The starting design is an antibody Fv modelled against the carrier domain of fusarin C synthetase from Gibberella fujikuroi. Its VH loops cover an aromatic patch on the target, while its VL loops sit against a neighbouring helix and loop. All structures and binding changes here come from computation, and none has been measured in the lab.

Target sequence: KPLTETQERLKLGWLKALPFIDAAIGPDTDFFSAGGNSLRIVSLREYITREFGVTVSVFDLFQASTLGEMAAKIDGST

Starting design: VH: QVQLVQSGAEVKKPGASVKVSCKASGYTFTNYDMHWVRQAPGQGLEWMGYIIPGFGITNYHQNFKDRVTMTRDTSISTAYMELSRLRSDDTAVYYCARFGSFELGESKEAPWGQGTTVTVSS VL: DIVMSQSPSSLSASVGDRVTITCKSSQSLYDSLYNKNFLAWYQQKPGKSPKLLIYWASSRESGVPDRFSGSGSGTDFTLTISSLQPEDFATYYCQQDYKGLTFGQGTKLEIK

Predicted structure:
């Protein structure tokens, strides 16, 4: 159901990195299945650094590529 | 001297599979997506999909999703594309290519392999 | 898929001519986060791999002669060769990587 606060804030970053997306984004949505690639994951990491003030590597984002997984990675870094 | 070197030409019968290799050199293999594109004789370029080599994450074009497998071996900086259940209309030159090196102010290198001719005939 | 339509499909021109090739996409290729249009132009000679000429609609790749230029934004893009040379005989493709990746159908340029 409802997205957590971290997931909601992260979703805004996803919408910026994937400006063409027209499907609903939920916790199980995978960034790469939604049309992401290496370029756009780098853009997302920059958003995460700015929005959350945490250091998350591109490596971490490849391993944790759903909205929910990324949010958990962010929460674990704060 | 960024370079992509592909395996040699293949002749296959309908129903078989082909696996083409693409060895990268002159750059950090895991930093860039590797794409596969084919070109049938006298035809244009058709994108097949890509692999993100660091984790083997793939995204295939719908036309190939049920027959293509893209893999890699990071220890030898090599990407692979395997196409199964070959048909005569799969006869084409298959290219590996690097796109998407998009950095602020930098020249965008887009190396292509030399191409691998796959001929499917009975 | 984003459809990429090139025009013309083929043309013949003389050395020294100015040549214009157009590419129209079925949706905008402009990405406001990067402030760029995700449009590239490639040159392919017979028997050879394609070669990148222009990226981000108007940026010339290193080593590409300055007679090649790209322009346009959104859905309408143009490749111009200002003074055609004998070595420019080739097929030219536009390519988008805004959403997935697609190529135009190609424009074959023959030199008289």
């Amino acid at each position: 159901k409802p997205l957590t606060e971290t997931q909601e804030r992260l979703k805004l970053g996803w919408l910026k990195a994937l400006p063409f997306i027209d499907a609903a984004i939920g916790p199980d949505t995978d960034f790469f299945s939604a049309g992401g690639n290496s370029l756009r994951i780098v853009s997302l990491r920059e958003y995460i650094t700015r929005e959350f003030g945490v250091t998350v590597s591109v490596f971490d984002l490849f391993q944790a590529s759903t909205l929910g997984e990324m949010a958990a990675k962010i929460d674990g870094s704060t | 001297q960024v370079q992509l070197v592909q395996s040699g030409a293949e002749v296959k019968k309908p129903g078989a599979s082909v696996k083409v290799s693409c060895k990268a050199s002159g750059y950090t293999f895991t930093n860039y997506d590797m794409h596969w594109v084919r070109q049938a004789p006298g035809q244009g370029l058709e994108w097949m999909g890509y692999i993100i080599p660091g984790f083997g994450i793939t995204n295939y074009h719908q036309n190939f999703k049920d027959r293509v497998t893209m893999t890699r071996d990071t220890s030898i900086s090599t990407a692979y594309m395997e196409l199964s259940r070959l048909r005569s209309d799969d006869t084409a030159v298959y290219y590996c290519a690097r796109f998407g090196s998009f950095e602020l102010g930098e020249s965008k290198e887009a190396p292509w392999g030399q191409g691998t001719t796959v001929t499917v005939s009975s | 898929d984003i459809v990429m339509s090139q025009s013309p499909s083929s043309l013949s021109a003389s050395v020294g001519d100015r040549v214009t090739i157009t590419c129209k996409s079925s949706q905008s290729l402009y990405d406001s986060l990067y402030n760029k249009n995700f449009l590239a132009w490639y040159q392919q000679k017979p028997g050879k791999s394609p070669k990148l000429l222009i990226y981000w609609a108007s940026s010339r790749e290193s080593g590409v002669p300055d007679r090649f230029s790209g322009s346009g934004s959104g859905t309408d893009f143009t490749l111009t060769i200002s003074s055609l040379q004998p070595e420019d005989f080739a097929t030219y493709y536009c390519q988008q990587d805004y959403k997935g990746l697609t190529f135009g159908q190609g424009t074959k340029l023959e030199i008289k």

Numbering runs sequentially along each chain. Binder residues are marked VH or VL, and all others are the target's.

VH Ile52, VH Phe55 and VH Ile57 share the patch formed by Phe32, Phe59 and Phe62. VH Asp33 hydrogen-bonds to Ser38, while VH Tyr50 and VH Asn59 bond to the target's backbone. VH Phe102, VL Tyr34 and VL Phe38 surround Leu39. VL Asp31 forms a salt bridge with Arg40, and VL Tyr98 lies against Pro19 and Phe20. Each mutant is built on and compared with the parent, the best design so far.

In this model, VH I57V with VL D31N appears to leave the binder far worse at binding the target. In the parent, VH Ile57 rests on Phe32 and Phe62, and VL Asp31 pairs with Arg40. Valine shortens the first side chain and asparagine neutralises the second. Either could matter, but the mutant cannot be placed reliably on the target.

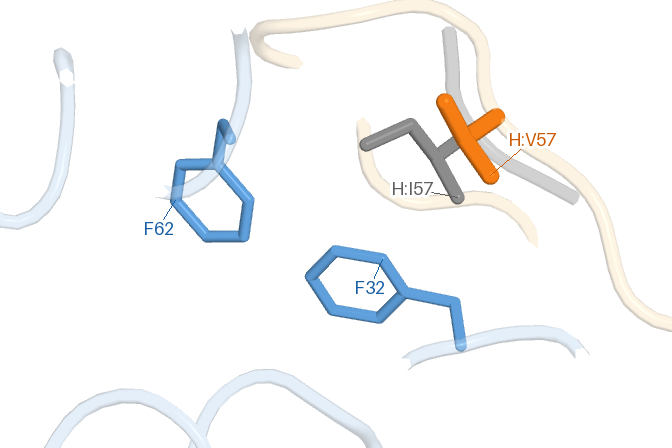
VH I57V is overlaid on the parent's pose beside target Phe32 and Phe62, with the old side chain gray, the new one orange and the target's residues blue. In every panel, a dashed line is a polar contact in that particular model; the description keeps to bonds found in a majority of the models.

Should the binder carry VH F55Y and VL D31L, its affinity is predicted to fall sharply. Tyrosine adds a hydroxyl to the ring that meets Phe59, Phe62 and Gln63, while leucine removes the charge facing Arg40. No dependable pose emerges, so the lost salt bridge is only a plausible cause.

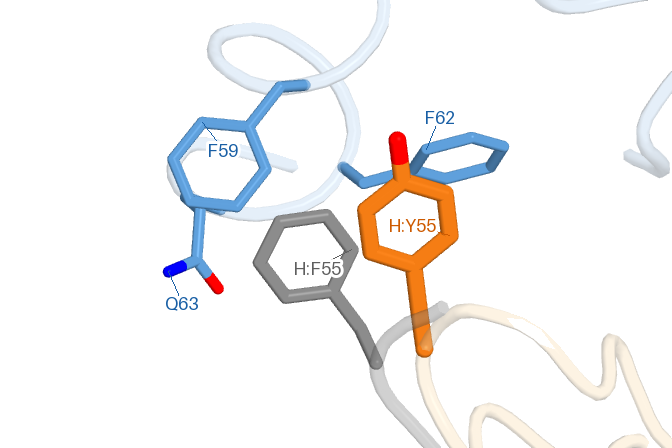
VH F55Y is shown with target Phe59, Phe62 and Gln63.

The predicted binding verdict on VH F55Y with VL L33F: improved. VH Tyr55 keeps Phe59 and Phe62, though not Gln63. VL Leu33 only grazes Lys16 and Ser43, whereas the larger phenylalanine lies against Ser43 and Glu46, and VL Tyr34 gives up its hydrogen bond to Ser43. Fuller coverage of the helix may explain the gain, although neither replacement is tested alone. The result also points to VL D31L as the previous mutant's problem. Both replacements pass into the new parent.

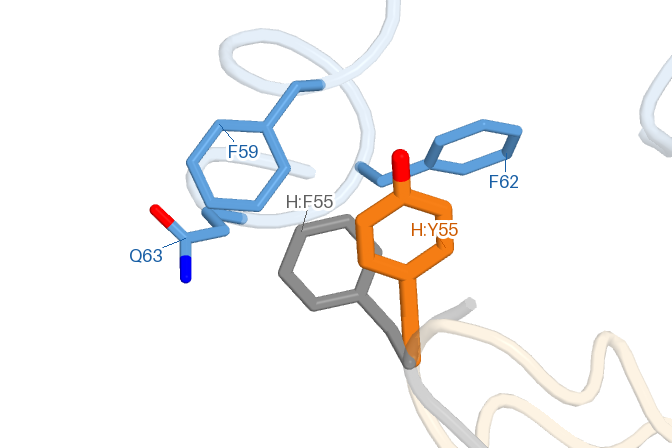
VH F55Y appears beside target Phe59, Phe62 and Gln63.

In this model, VH Y50R with VL Y34R appears to weaken binding greatly. The parent's VH tyrosine bonds to the Gly36 backbone and leans on Asn37, and its VL tyrosine covers Leu39 and bonds to that backbone. Flexible cations may substitute poorly for rings so near Arg40, but the mutant's placement is too uncertain to tell.

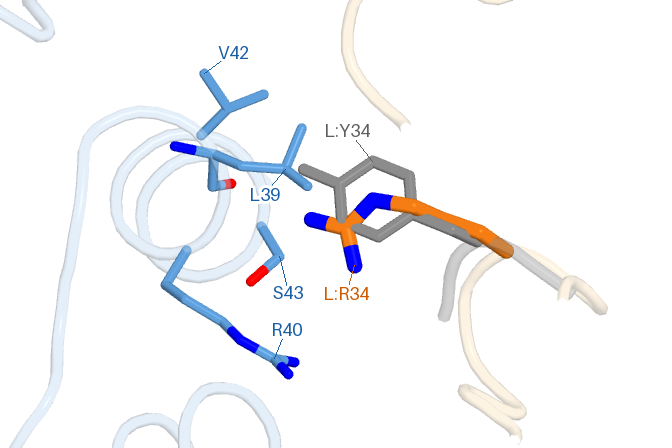
VL Y34R is overlaid on the parent's pose near target Leu39, Arg40, Val42 and Ser43.

Should the binder carry VH G105I and VL S59T, its affinity is expected to fall. Neither position holds a steady target contact before or after, so the contacts do not explain the loss.

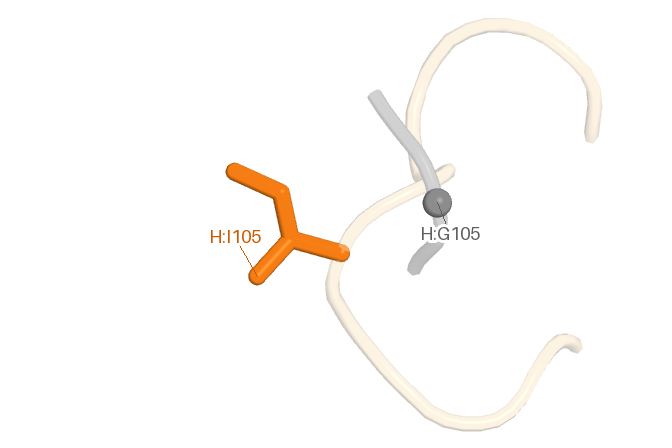
VH G105I is shown with no target residue close enough to draw.

The computed binding verdict on VH D33P with VL F33M: much worsened. Proline cannot reproduce the hydrogen bonds from VH Asp33 to the side chain and backbone of Ser38, and methionine replaces the ring against Ser43 and Glu46. Without a trustworthy pose, the new contacts are unknown.

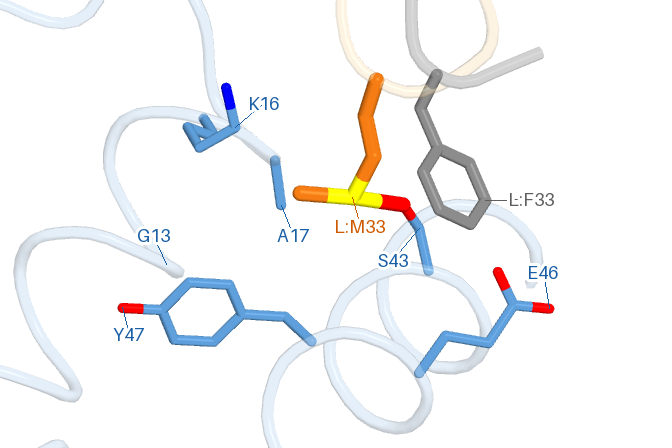
VL F33M is shown with target Gly13, Lys16, Ala17, Ser43, Glu46 and Tyr47.

In this model, VL Y34L with VL S59T appears to leave a far weaker binder. VL Leu34 settles on Ser43 and Glu46, abandoning the tyrosine's hold on Leu39, while VL position 59 stays off the target. The pose shifts: VH Tyr55 trades Phe59 for hydrogen bonds to the Phe62 and Gln63 backbones, VH Ile57 leaves Phe62, and VH Asn59 loses its bond to Phe32. This disturbance of the aromatic patch may account for the drop.

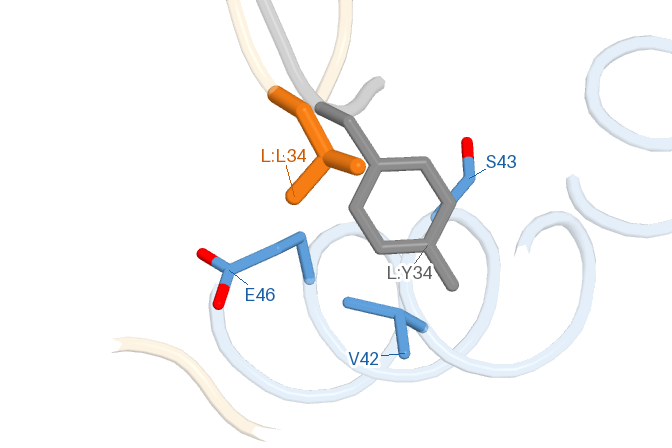
VL Y34L is shown near target Val42, Ser43 and Glu46, with the parent overlaid on the new pose.

Should the binder carry VL D31Y and VL Y98V, its predicted affinity will drop steeply. Both parent residues engage Arg40, one by charge and one through its backbone, and VL Tyr98 also covers Pro19 and Phe20. The mutant has no reliable pose, but losing the acid and that ring together probably undermines this side of the interface.

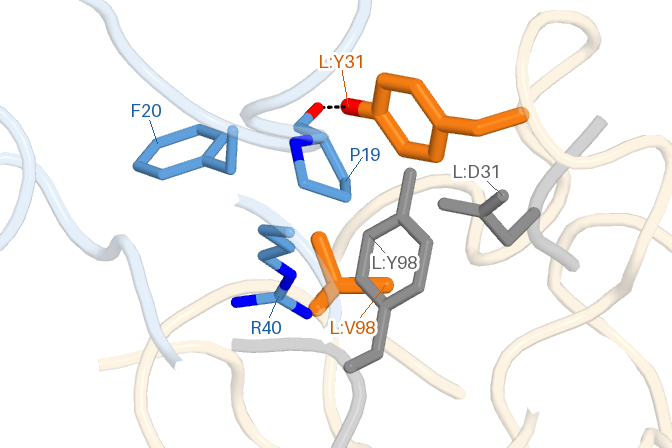
VL Y98V and VL D31Y are shown with target Pro19, Phe20 and Arg40.

The predicted binding verdict on VH F102L with VH L104T: improved. In the current parent, VH Phe102 contacts only Phe62, whereas leucine nestles among Ser38, Val58, Phe59 and Phe62. A branched aliphatic side chain seems to fit this largely hydrophobic spot better than a flat ring. VH position 104 has no steady contact either way, though an indirect contribution remains possible. This mutant becomes the parent.

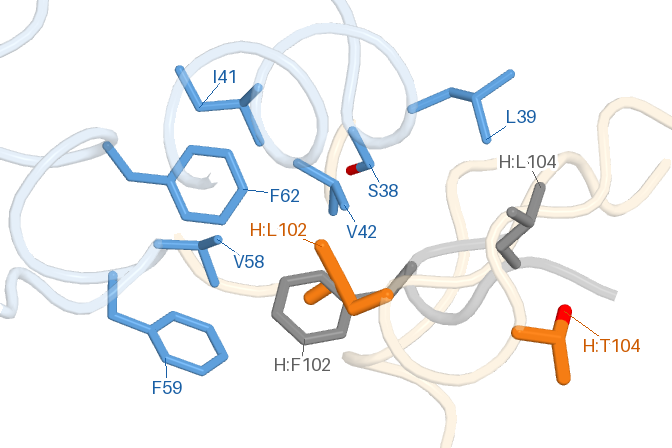
VH F102L and VH L104T are shown with target Ser38, Leu39, Ile41, Val42, Val58, Phe59 and Phe62.

In this model, VH Y55R with VH S107R appears to make binding far worse. VH Tyr55 lies on Phe59, Phe62 and Gln63 in this parent. Arginine leaves both rings, bonding instead to Ser65 and the Gln63 backbone and pairing with Glu69. VH Arg107 presses on Leu39, which serine only brushes. As the pose shifts, VH Tyr50 loses Asn37 and VL Phe33 loses Glu46. The new polar contacts apparently cannot repay the lost packing.

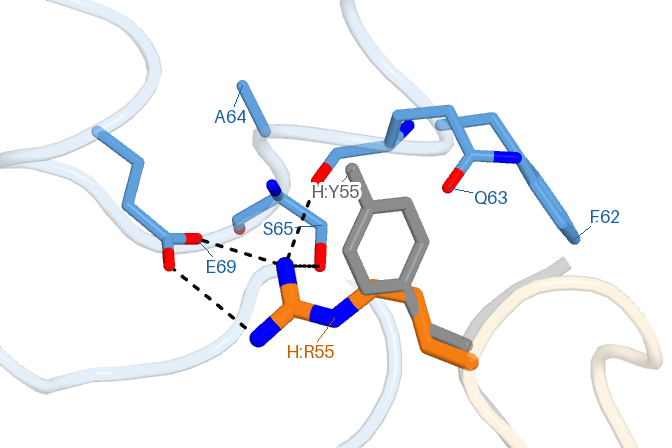
VH Y55R is shown near target Phe62, Gln63, Ser65 and Glu69, with the parent overlaid on the new pose.

Should the binder carry VH I52S and VL F38E, its affinity is expected to fall a long way. VH Ile52 sits among Phe32, Asn37 and Phe62, and VL Phe38 covers Leu39. A small polar residue and an acid are probably poor partners for these mostly nonpolar surfaces, though no credible pose shows where they go.

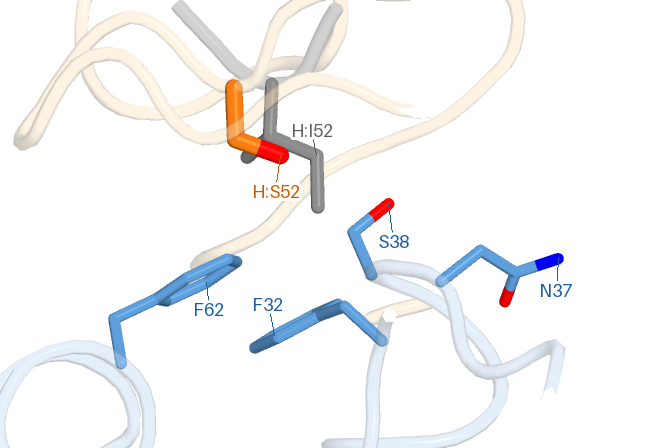
VH I52S is shown with target Phe32, Asn37, Ser38 and Phe62.

The modelled binding verdict on VH L102A with VL K99E: worsened. Alanine gives up the leucine's contacts with Ser38, Val58, Phe59 and Phe62 and only skims Leu39. VL Glu99 still rests on Phe20, as lysine does. Lost packing is the more visible explanation, but the charge reversal may contribute.

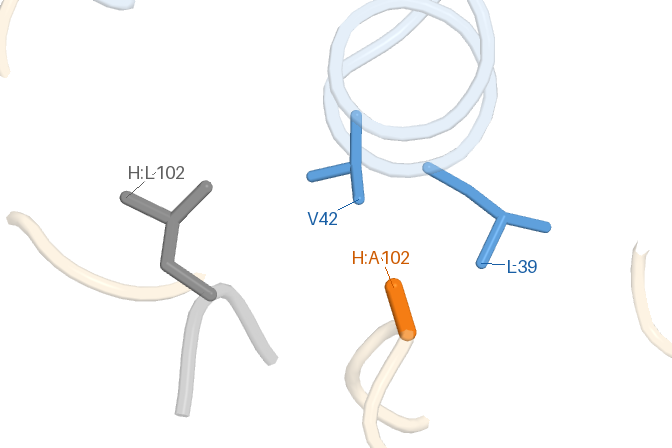
VH L102A is shown near target Leu39 and Val42, with the parent overlaid on the new pose.

In this model, VL Y98D with VL K99I appears to leave the binder much worse at binding. VL Asp98 keeps the backbone hydrogen bond to Arg40 and adds a salt bridge, but no longer covers Pro19 and Phe20. VL Ile99 retains Phe20, and VH Leu102 slips off Val58. The ring's packing seems more valuable than another charge pair.

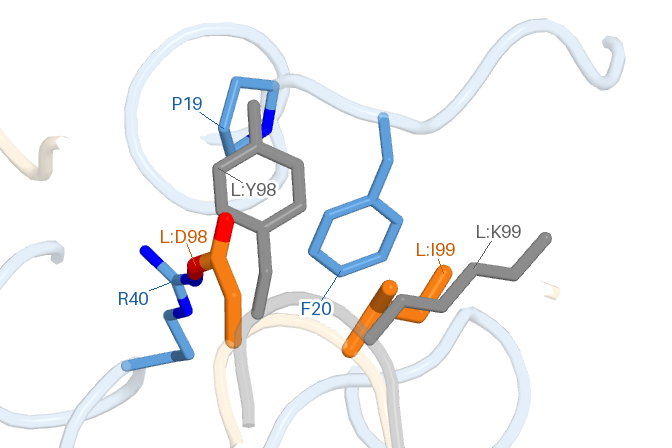
VL Y98D and VL K99I are shown with target Pro19, Phe20 and Arg40.

Should the binder carry VH L102D and VH G105K, its computed affinity will fall. Aspartate, like alanine, vacates the leucine's site and scarcely reaches Leu39, while lysine loses the glycine's faint contact with Leu39. This fits a preference for nonpolar bulk at VH position 102.

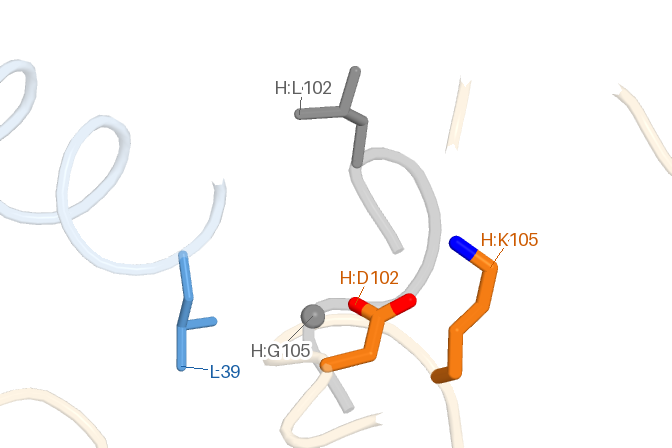
VH L102D and VH G105K are shown near target Leu39, with the parent overlaid on the new pose.

The predicted binding verdict on VH F99T with VL Y34Q: about steady. Threonine loses the packing of VH Phe99 against Asn37 and Leu39. Glutamine drops the hydrogen bond and packing of VL Tyr34, only brushing Leu39 and Ser43. Meanwhile VL Phe33 moves from Glu46 onto Lys16, Ala17 and Tyr47, which may compensate. Losing the tyrosine's contacts is therefore not always costly in the model. The parent is retained.

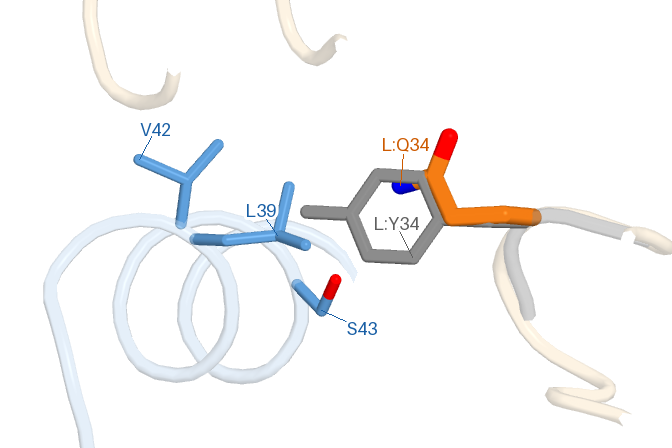
VL Y34Q is shown with target Leu39, Val42 and Ser43.

In this model, VH G105W with VL Y98M appears to weaken binding severely. Tryptophan finds no steady contact where glycine grazes Leu39. Methionine keeps Pro19 and the backbone bond to Arg40 but misses Phe20, and VH Leu102 loses Val58. A flexible chain may not match the tyrosine's broad face, and the bulky tryptophan could also disturb its own loop.

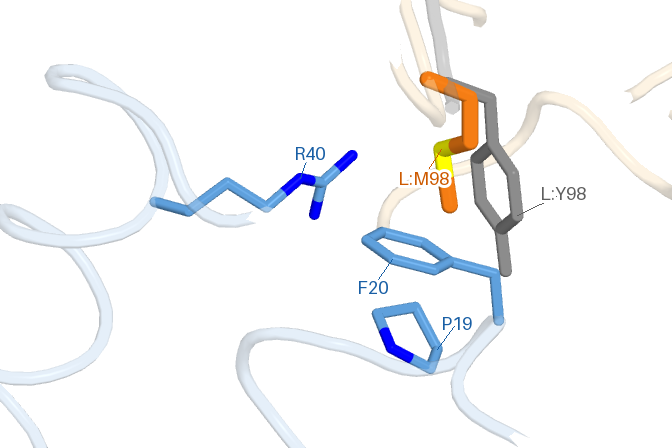
VL Y98M is shown with target Pro19, Phe20 and Arg40.

Should the binder carry VH L102N and VL Y98D, its affinity is predicted to fall heavily. Asparagine exchanges the leucine's packing for a faint touch on Leu39. Aspartate leaves Pro19 and Phe20, pairs with Arg40 and moves its backbone bond to Asn37. VL Ile2 and VL Gln27 now reach Phe20, and VL Lys99 meets Gly35, but these gains seem too small to offset the lost hydrophobic contacts.

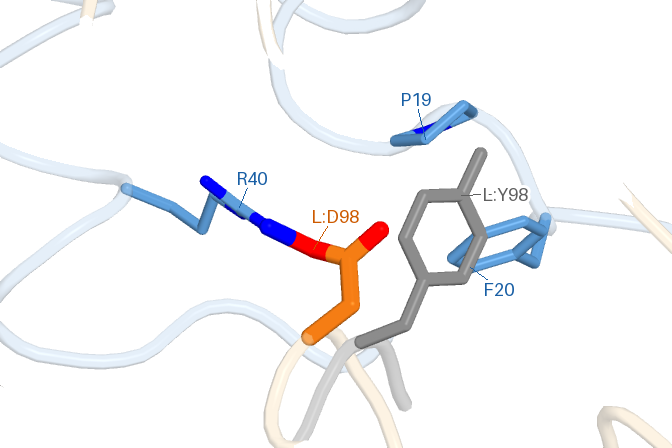
VL Y98D is shown with target Pro19, Phe20 and Arg40.

The computed binding verdict on VH E106R with VH S107L: much worsened. Both parent residues only graze Leu39, and neither new one holds a steady contact. Such small contact changes do not explain so large a loss.

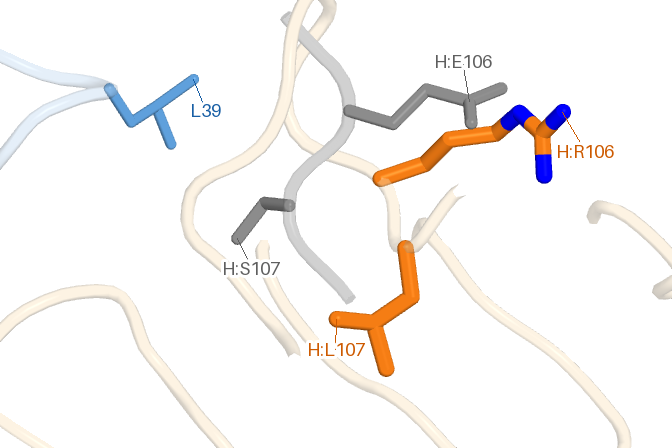
VH E106R and VH S107L are shown with target Leu39.

The best design overall carries VH F55Y, VH F102L, VH L104T and VL L33F. It is predicted to bind far better than the starting design, with moderate confidence in the modelled interface.

Final design: VH: QVQLVQSGAEVKKPGASVKVSCKASGYTFTNYDMHWVRQAPGQGLEWMGYIIPGYGITNYHQNFKDRVTMTRDTSISTAYMELSRLRSDDTAVYYCARFGSLETGESKEAPWGQGTTVTVSS VL: DIVMSQSPSSLSASVGDRVTITCKSSQSLYDSFYNKNFLAWYQQKPGKSPKLLIYWASSRESGVPDRFSGSGSGTDFTLTISSLQPEDFATYYCQQDYKGLTFGQGTKLEIK

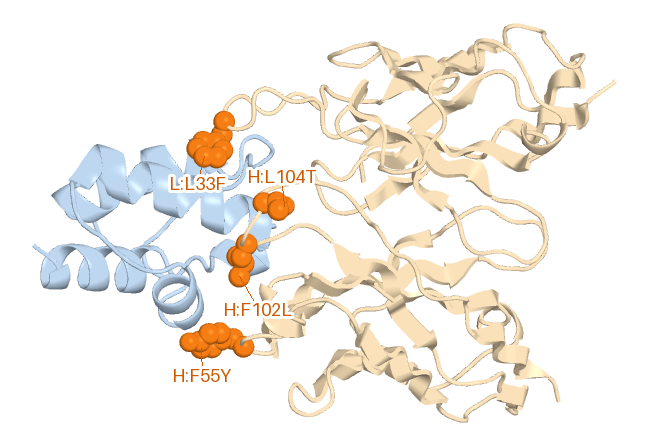
The whole final complex is shown with the target pale blue, the binder pale orange and the side chains that differ from the start as orange spheres.

The predictions favor a binder that covers the target's Phe32, Phe59 and Phe62 with nonpolar surface: isoleucines at VH 52 and VH 57, an aromatic ring at VH 55, and leucine at VH 102, which also reaches Val58. They favor tyrosine at VL 98 against Pro19 and Phe20, phenylalanine at VL 38 over Leu39, and phenylalanine at VL 33 along Ser43 and Glu46. The polar contacts to keep are VL Asp31 with Arg40, VH Asp33 with Ser38, and VH Tyr50 and VH Asn59 with the target's backbone. VH Phe99 and VL Tyr34 look more negotiable, at least when changed together to threonine and glutamine.

The predictions disfavor removing the acid at VL 31, putting small or polar residues at VH 102, and trading the rings at VH 55 or VL 98 for charges, even when a salt bridge results. Mutants with larger side chains at VH 105 to 107 also fare poorly, although that stretch hardly meets the target. Because every mutant combines replacements, these preferences for single positions remain inferences.